The target is a DUF1579 domain-containing protein from Nocardioides. Its site is formed by loops and neighbouring strands, where acidic and basic side chains lie beside a patch of aromatic residues and prolines. The binder is an antibody Fv.

Target sequence: MVDLTALPPGLYRGTVSGEESGDCQCRIEVRRLTEHALSLDYEAVGLDGLQHVEHTIVTSSALHVTAGEFPDVVTFRMSATGQYVADGAPFPMEIHAGWDGGSLTWAWHWAVPGEDLREKSRATTRPVR

Starting design: VH: QVQLQESGPGLVKPSETLSLTCTVSGFSVSKNFKHWVRQAPGKGLEWLGVISEGEKTTYNTPFTSRLTISVDTSKNQFSLKLSSVTAADTAVYYCARSKFLTIVHWGQGTLVTVSS VL: EIVLTQSPDFQSVTPKEKVTITCRASQSVSYLLHWYQQKPDQSPKLLIKHASILASGIPSRFSGSGSGTDFTLTINSLEAEDAATYYCQQYLEYPYTFGQGTKLEIK

Backbone model:
């Protein structure tokens, strides 16, 4: 089970690939907000410029996400199997996050109604400083 | 820049197969969701179907028996075939690309007339 | 499938007026609704995404509101270039469906 509250603050850079977005460069800024919470600010930039922006408050058990696709905050809660599952969203969504001490991975899983969840994008980033 | 461009015959005889190709640039045709939408003269927009990564397709209900959407990754193209056409299939045909459930890029459209 | 019904079908409007177009869904679609603008002889253009979020490059006189079954597109202080046909589109489920369209003409 990942503990994202242990992420070192700073800039992370890498790439994102996936079914919906194509290949992009990815930037993630991690900031300590309180002793119990981080902010995770995510940008994906492709050939057409800025493609996707997310802002997330990370606590020990939840992600509180705002993004260009959402008019309101969506809360994702840690499941027994280790993924963050959207609470109250109009369709199934999960965030699969990983931190191994050197690489931060951030993957969106979602589906249209009537289809199985599958990975739609995956960012793989490393700290810069 | 992302661009989509439809091509194919502008005139198709009744009962034959309408065949169109969308040439894309600025992204790999193997990625994202690719859609076909049509618009009969003076009428509204009608969604025909979509093909995703892995070439999974979903078609609008009236077209499930007549419509095929496919991808050619070597040419960076995706295509539409609509069999057994009638005059009711006369329309401007658009190819389009969506990202996160939002159609953001459209081709210029190509008119296909079904006539003897 | 989800049917979207727009009102009105057609409206003749004067520049500088406020214009309101409605879209009603046959079942709740939450906020999963887009608005498109189509000018004569052009491709559709994304105008409002996710019911209320202005698409990139769209003037601030456009706004969207609503959720569930009832949605509204508003043009504050209409300009002549806004003469177009407007479509709502749901993306809750396949098949994607569009409203029948609302044509705005300038008086």
């Amino acid at each position: 089970m990942v503990d994202l509250t242990a992420l070192p603050p700073g800039l992370y850079r890498g790439t994102v690939s996936g079914e919906e977005s194509g290949d992009c460069q990815c930037r993630i800024e991690v900031r300590r907000l309180t002793e119990h919470a981080l902010s995770l600010d995510y940008e994906a930039v492709g050939l057409d410029g800025l493609q996707h922006v997310e802002h997330t408050i990370v606590t020990s058990s939840a992600l509180h996400v705002t993004a260009g696709e959402f008019p309101d905050v969506v809360t994702f809660r840690m499941s027994a199997t280790g993924q963050y599952v959207a609470d109250g969203a109009p369709f199934p969504m999960e965030i699969h996050a990983g931190w191994d001490g050197g690489s931060l991975t951030w993957a969106w899983h979602w589906a249209v109604p009537g289809e199985d969840l599958r990975e739609k994008s995956r960012a793989t980033t490393r700290p810069v400083r | 820049q992302v661009q989509l461009q439809e091509s194919g015959p502008g005139l198709v005889k009744p009962s034959e197969t309408l065949s169109l190709t969308c040439t894309v640039s600025g992204f790999s045709v193997s990625k994202n969701f690719k859609h076909w939408v049509r618009q009969a003269p003076g009428k509204g927009l009608e969604w025909l179907g979509v093909i995703s990564e892995g070439e999974k397709t979903t078609y609008n209900t009236p077209f499930t028996s007549r419509l095929t959407i496919s991808v050619d990754t070597s040419k960076n193209q995706f295509s539409l075939k609509l069999s057994s056409v009638t005059a009711a299939d006369t329309a401007v045909y658009y190819c389009a690309r969506s990202k996160f459930l939002t159609i953001v890029h459209w081709g210029q459209g190509t008119l296909v007339t079904v006539s003897s | 499938e989800i049917v979207l019904t727009q009102s009105p079908d057609f409206q003749s409007v004067t520049p500088k007026e406020k214009v309101t177009i409605t879209c009603r869904a046959s079942q709740s679609v939450s906020y999963l609704l887009h608005w498109y603008q189509q000018k004569p002889d052009q491709s559709p253009k994304l105008l409002i995404k996710h019911a209320s979020i202005l698409a990139s490059g769209i003037p601030s006189r456009f706004s969207g509101s609503g959720s569930g079954t009832d949605f509204t597109l508003t043009i504050n202080s209409l300009e002549a270039e806004d003469a177009a046909t407007y479509y709502c589109q749901q993306y809750l489920e396949y098949p994607y469906t569009f409203g029948q369209g609302t044509k705005l003409e300038i008086k």

Every outcome here comes from scoring the interface of a predicted structure, so neither structures nor outcomes are measured. Numbering is sequential along each chain. Antibody residues are marked VH or VL, and unmarked residues belong to the target.

In the starting design, the first running best, CDR-H1 and CDR-H2 meet the target around Glu19, while VH Leu101 rests on Phe91 and Trp110. The first step is VL Leu32Met, in CDR-L1, where the leucine lies against Pro90 and Phe91. The variant ranks about the same and is not kept. Methionine covers the same residues, suggesting that either nonpolar side chain suits this surface.

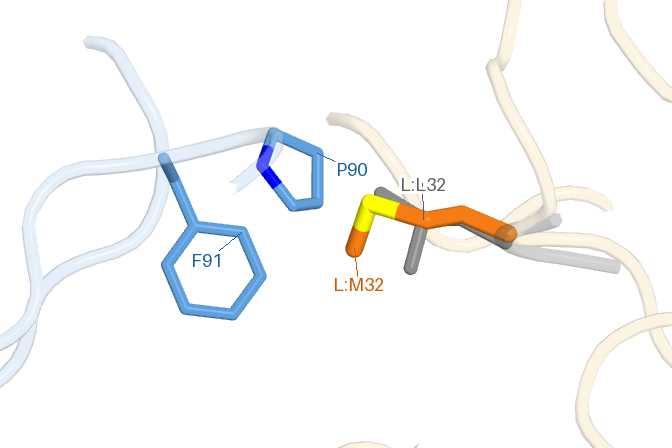
VL Leu32Met is shown beside Pro90 and Phe91, with the old side chain gray, the new one orange and target residues blue. Throughout, dashed lines are the polar contacts of just the one model drawn; the description keeps to bonds found in a majority of the models.

VL Ser30Val changes a nearby serine that touches Pro90. Predicted binding is essentially unchanged, and serine stays. Valine also meets Pro90, so its extra nonpolar surface seems to add little.

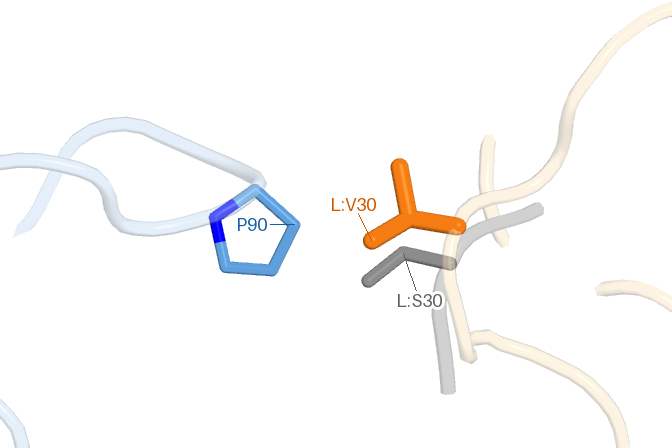
VL Ser30Val is shown with Pro90.

VH Phe33Glu replaces a CDR-H1 ring that rests against Glu19. The variant ranks far better and becomes the running best. The glutamate forms a salt bridge with Lys120 and contacts Val112. In CDR-H2, VH Glu53 also pairs with Lys120, VH Ser52 hydrogen-bonds to Glu115, and VH Lys56 to the Gly114 backbone, although some hydrogen bonds to Glu19, Glu20 and Gln51 are lost. The likely gain lies in exchanging a poorly matched ring and acid for a complementary charge pair.

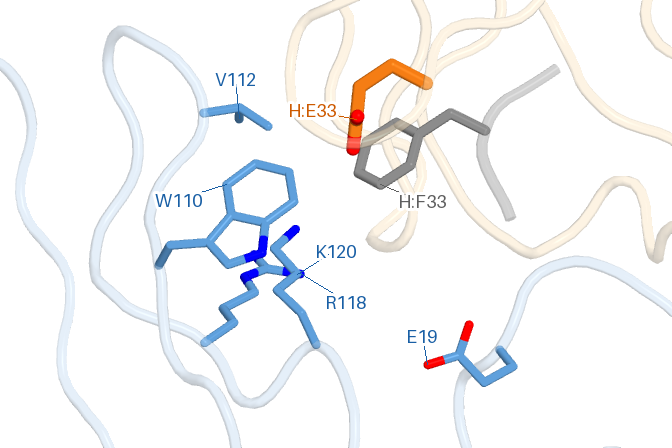
VH Phe33Glu is shown among Glu19, Trp110, Val112, Arg118 and Lys120.

The next step combines VH Ser28Tyr/Phe100Met with VL Glu93Phe. The serine has no lasting contact and the glutamate only grazes Pro113, but VH Phe100, in CDR-H3, nestles among Glu69, Phe70, Phe91, Met93 and Trp110. The combination ranks worse and is dropped. VL Phe93 reaches Pro113 and VH Tyr28 stays free, while VH Met100 lies against Glu20, His52 and Glu69. Loss of packing in the aromatic patch is a plausible cause, though the mutations are not tested separately.

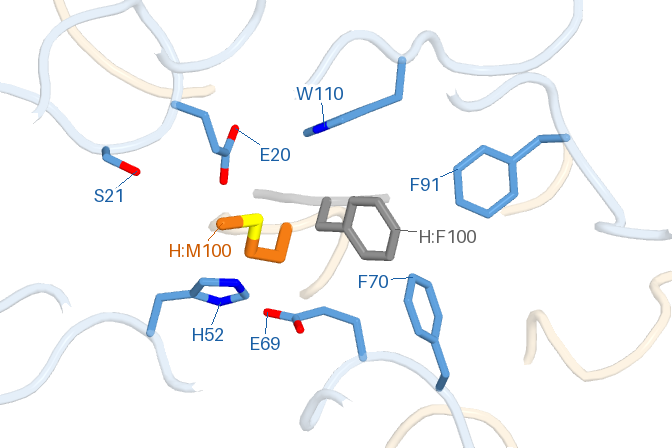
VH Phe100Met is shown with surrounding residues including Glu20, His52, Glu69, Phe70, Phe91 and Trp110.

VL Tyr91Asn shortens a CDR-L3 residue that scarcely reaches Pro113. This is predicted to improve binding and is carried forward. Asparagine is just as peripheral, but VL Ile53 now settles against Glu69 and Phe70. The benefit may be indirect, with the smaller residue letting VL sit differently.

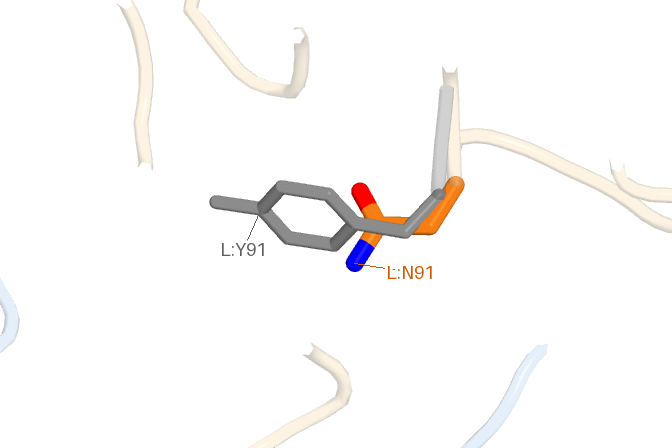
VL Tyr91Asn is shown with no target residue near enough to draw.

In CDR-L2, VL His50Arg replaces a histidine that leans on Glu69 and hydrogen-bonds to its backbone. The ranking hardly moves, and the running best stands. Arginine only brushes Glu69, Pro71 and Phe91 and forms no salt bridge. The contacts do not explain why losing the hydrogen bond costs so little.

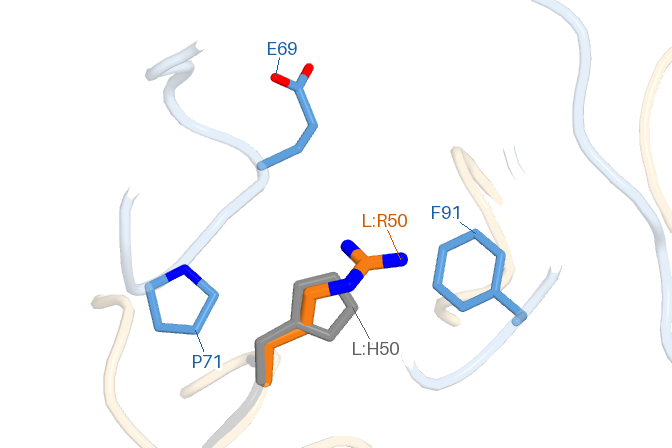
VL His50Arg is shown near Glu69, Pro71 and Phe91.

VH Asn32His/Glu53Asp comes together with VL Tyr31Phe. Beforehand, the asparagine has no stable partner, the glutamate pairs with Lys120, and the tyrosine covers Pro71 and Pro90. The variant ranks level with the running best and is set aside. VH His32 hydrogen-bonds to the Glu19 backbone, and VH Asp53 bridges Arg118 and Lys120 but approaches the like charge of Glu115. Gains and losses may cancel. VL Phe31 keeps both proline contacts, which apparently need no hydroxyl.

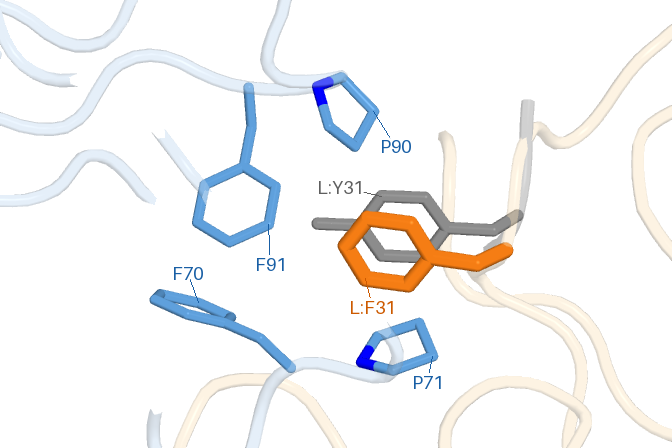
VL Tyr31Phe is shown with Phe70, Pro71, Pro90 and Phe91.

VH Gly54Thr adds a side chain where CDR-H2 makes only glancing contact with Arg118. Predicted binding stays about the same, so the variant is not adopted. Threonine lies against Arg118 and hydrogen-bonds to Glu115, perhaps recovering no more than it costs to strip water from these polar groups.

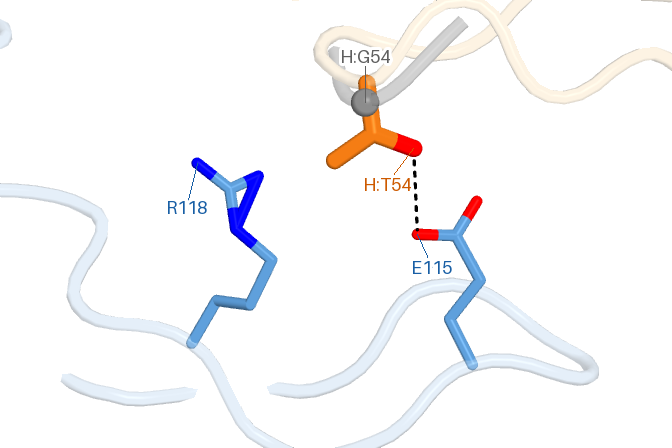
VH Gly54Thr is shown with Glu115 and Arg118.

The following step joins VH Glu53Gly/Gly54Thr to VL His50Asn, changing the partner of Lys120, the glycine near Arg118 and the histidine on Glu69. It ranks better, and all three mutations enter the running best. VH Gly53 gives up the salt bridge, VH Thr54 meets Arg118, and VL Asn50 keeps the hydrogen bond to the Glu69 backbone. Meanwhile VH Lys31 gains contact with Glu19 and Ser21, and VH Asn32 pairs backbone to backbone with Glu19. A closer fit of CDR-H1 may account for the gain. The threonine alone is neutral, and no single mutation can take the credit.

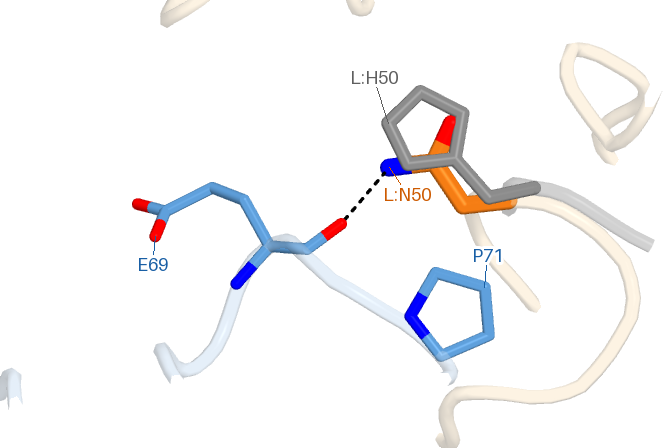
VL His50Asn is shown beside Glu69 and Pro71.

VH Ser98Met enlarges a CDR-H3 residue that skims Glu20. The mutation is predicted to impair binding and is discarded. Methionine makes only faint contact with Val112, while VH Leu101 leaves Trp110 and VL Tyr94 leaves Pro113, gaining a hydrogen bond to Glu115. The added bulk probably disturbs neighbouring packing.

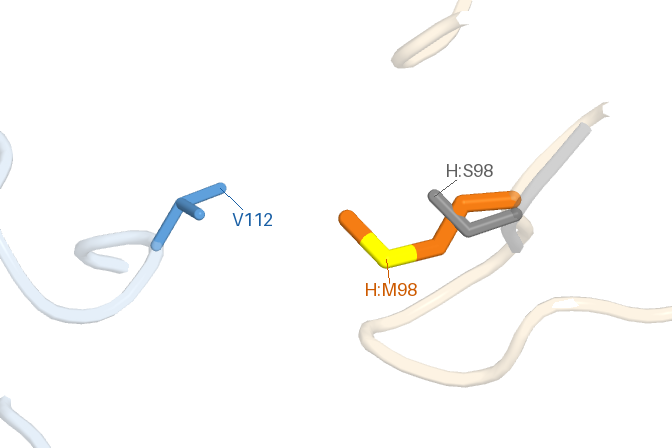
VH Ser98Met is shown with Val112.

VH Glu33Arg/Gly53Arg is paired with VL Tyr31Ile. The glutamate bridges to Lys120 and touches Val112, though it lies near the acidic Glu19 and Glu20. The glycine grazes Glu19, and the tyrosine covers Pro71 and Pro90. This variant ranks far worse and is rejected. VH Arg33 now pairs with Glu20, VH Arg53 hydrogen-bonds to the Glu19 backbone, and VL Ile31 retains the prolines. The Lys120 bridge is gone, however, and VH Lys31 loses its hold on Gly18 and Glu19. The causes cannot be separated, but one salt bridge seems a poor substitute for the other.

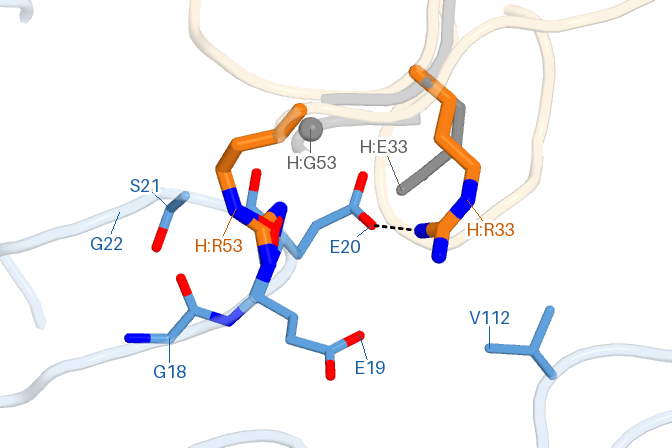
VH Glu33Arg/Gly53Arg is shown with Gly18 through Gly22 and Val112, the old binder laid onto the new pose.

Next, VH Phe27Tyr/Ser52Lys accompanies VL Leu92Ile. The serine hydrogen-bonds to Glu115, whereas the phenylalanine merely brushes Ser21, and the leucine Pro90 and Pro113. The result ranks worse, leaving the running best in place. VH Tyr27 and VL Ile92 remain marginal. VH Lys52 and VH Lys56 both form salt bridges with Glu115, but VH Glu33 loses Lys120 and Val112. The new lysine may disrupt a more valuable interaction than it supplies, although its effect is not isolated.

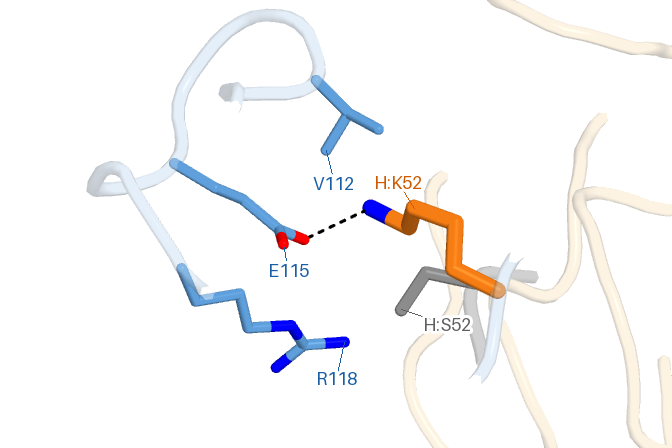
VH Ser52Lys is shown with Val112, Glu115 and Arg118.

VH Glu55Gly removes a CDR-H2 side chain with no persistent target contact. It makes no clear difference to the ranking and is not retained. Glycine is equally unengaged, as expected of a position outside the interface.

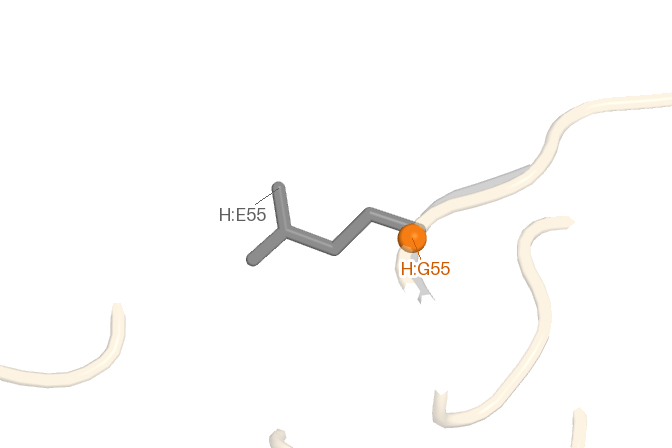
VH Glu55Gly is shown with no target residue within drawing distance.

VH Ser98Leu returns to the CDR-H3 serine at the edge of Glu20. The variant ranks worse, so serine remains. Leucine finds no steady partner, while VH Phe100 loses Met93, VH Leu101 loses Pro113 and VH Lys31 loses Ser21. Taken with the methionine variant, this suggests that a small residue here helps the loop present its hydrophobic side chains.

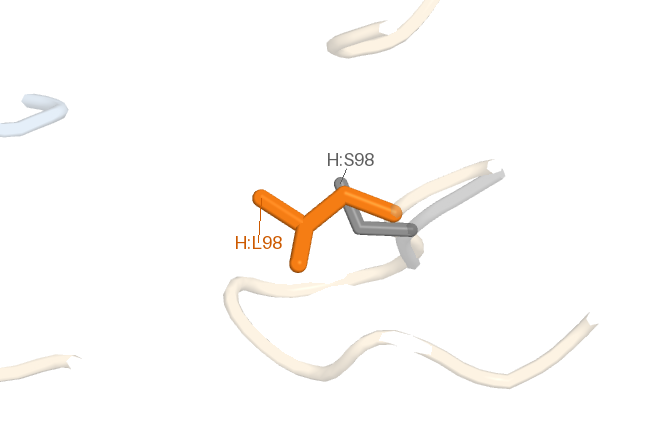
VH Ser98Leu is shown with no target residue close enough to appear.

VH Lys31Asn alters a CDR-H1 lysine that lies along Glu19, Glu20 and Ser21, hydrogen-bonds to the Gly18 backbone and pairs with Asp23. Predicted binding is little changed, and lysine is kept. Asparagine retains only the contact with Glu19, so the contacts alone do not account for the tie.

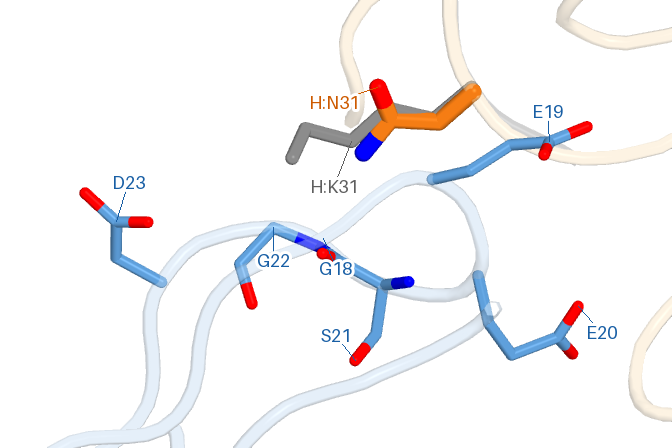
VH Lys31Asn is shown along the stretch from Gly18 to Asp23.

VH Gly53Tyr places a ring where glycine just reaches Glu19. It is predicted to impair binding and is not carried forward. Tyrosine contacts Glu19, Arg118 and Lys120 and hydrogen-bonds to that lysine, but VH Lys31 parts from Ser21 and VH Leu101 from Pro113. The ring may win its own contacts at the expense of the fit elsewhere.

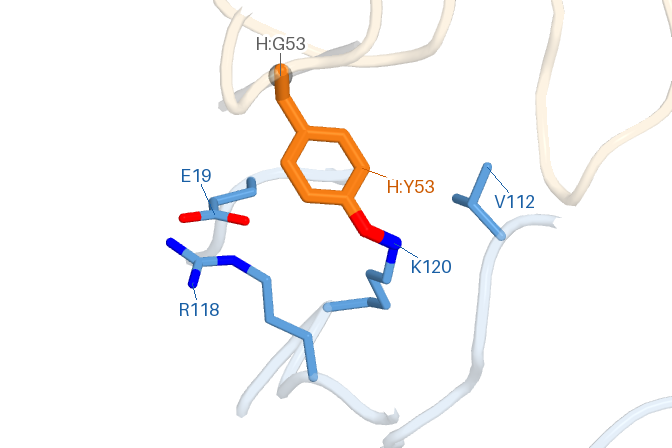
VH Gly53Tyr is shown among Glu19, Val112, Arg118 and Lys120.

VH Asn32Gly/Gly53Glu is combined with VL Glu93Ser. The asparagine hydrogen-bonds along Glu19, Glu20 and Ser21, while the glycine and the VL glutamate lightly touch Glu19 and Pro113, respectively. The variant ranks about equal and does not replace the running best. VH Gly32 loses its contacts and VL Ser93 stays peripheral, but VH Glu53 bridges Arg118 and Lys120, and VH Arg97 pairs with Glu20. New charge pairs plausibly offset a looser CDR-H1.

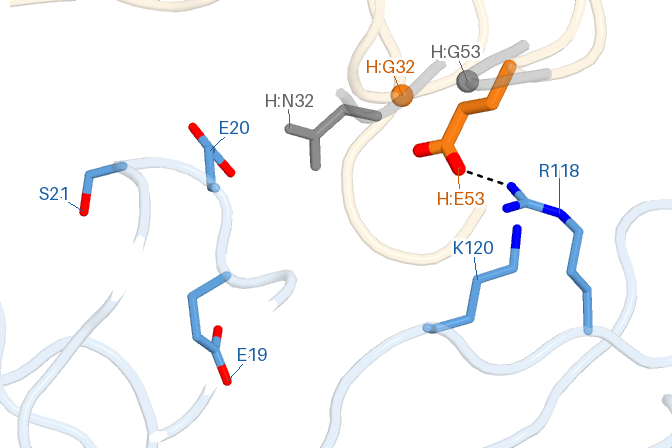
VH Asn32Gly/Gly53Glu is shown with Glu19, Glu20, Ser21, Arg118 and Lys120.

The best design overall carries VH Phe33Glu/Glu53Gly/Gly54Thr and VL His50Asn/Tyr91Asn. It ranks far better than the start, and its interface is predicted with confidence.

Final design: VH: QVQLQESGPGLVKPSETLSLTCTVSGFSVSKNEKHWVRQAPGKGLEWLGVISGTEKTTYNTPFTSRLTISVDTSKNQFSLKLSSVTAADTAVYYCARSKFLTIVHWGQGTLVTVSS VL: EIVLTQSPDFQSVTPKEKVTITCRASQSVSYLLHWYQQKPDQSPKLLIKNASILASGIPSRFSGSGSGTDFTLTINSLEAEDAATYYCQQNLEYPYTFGQGTKLEIK

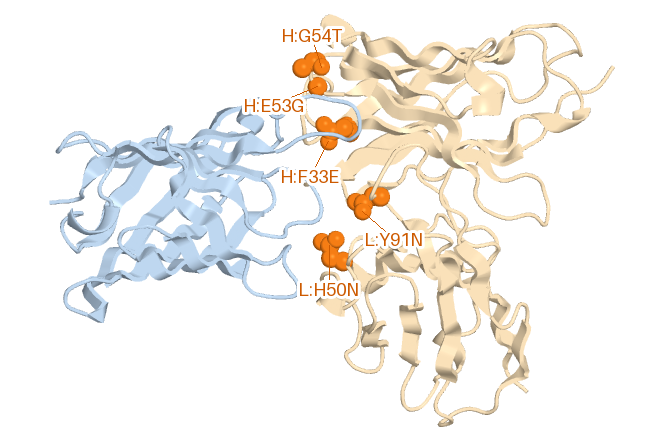
The whole final complex is shown with the target pale blue, the binder pale orange and the side chains that differ from the start as orange spheres.

The predictions favor a binder that couples a well-placed charge pair with hydrophobic packing. The clearest preference is for glutamate at VH 33, facing Lys120. An aromatic VH Phe100 and an aliphatic VH Leu101 cover the patch around Phe91 and Trp110, flanked by a ring at VL 31 and a nonpolar side chain at VL 32 on Pro90. Small polar residues supply hydrogen bonds, VH Ser52 to Glu115 and VL Asn50 to the Glu69 backbone, and asparagine is preferred to tyrosine at VL 91. VH 31 and VH 32 line the Glu19 loop but tolerate change, and VH 53 accepts glycine or an acid, in the combinations tried.

The predictions disfavor bulk at VH 98 and tyrosine at VH 53. On the less direct evidence of combined mutations, they also argue against removing the ring at VH 100 or placing basic residues at VH 33, VH 52 and VH 53, however acidic the site looks. Added contacts tend to be a poor trade when they displace the VH Glu33 bridge or the packing of CDR-H3.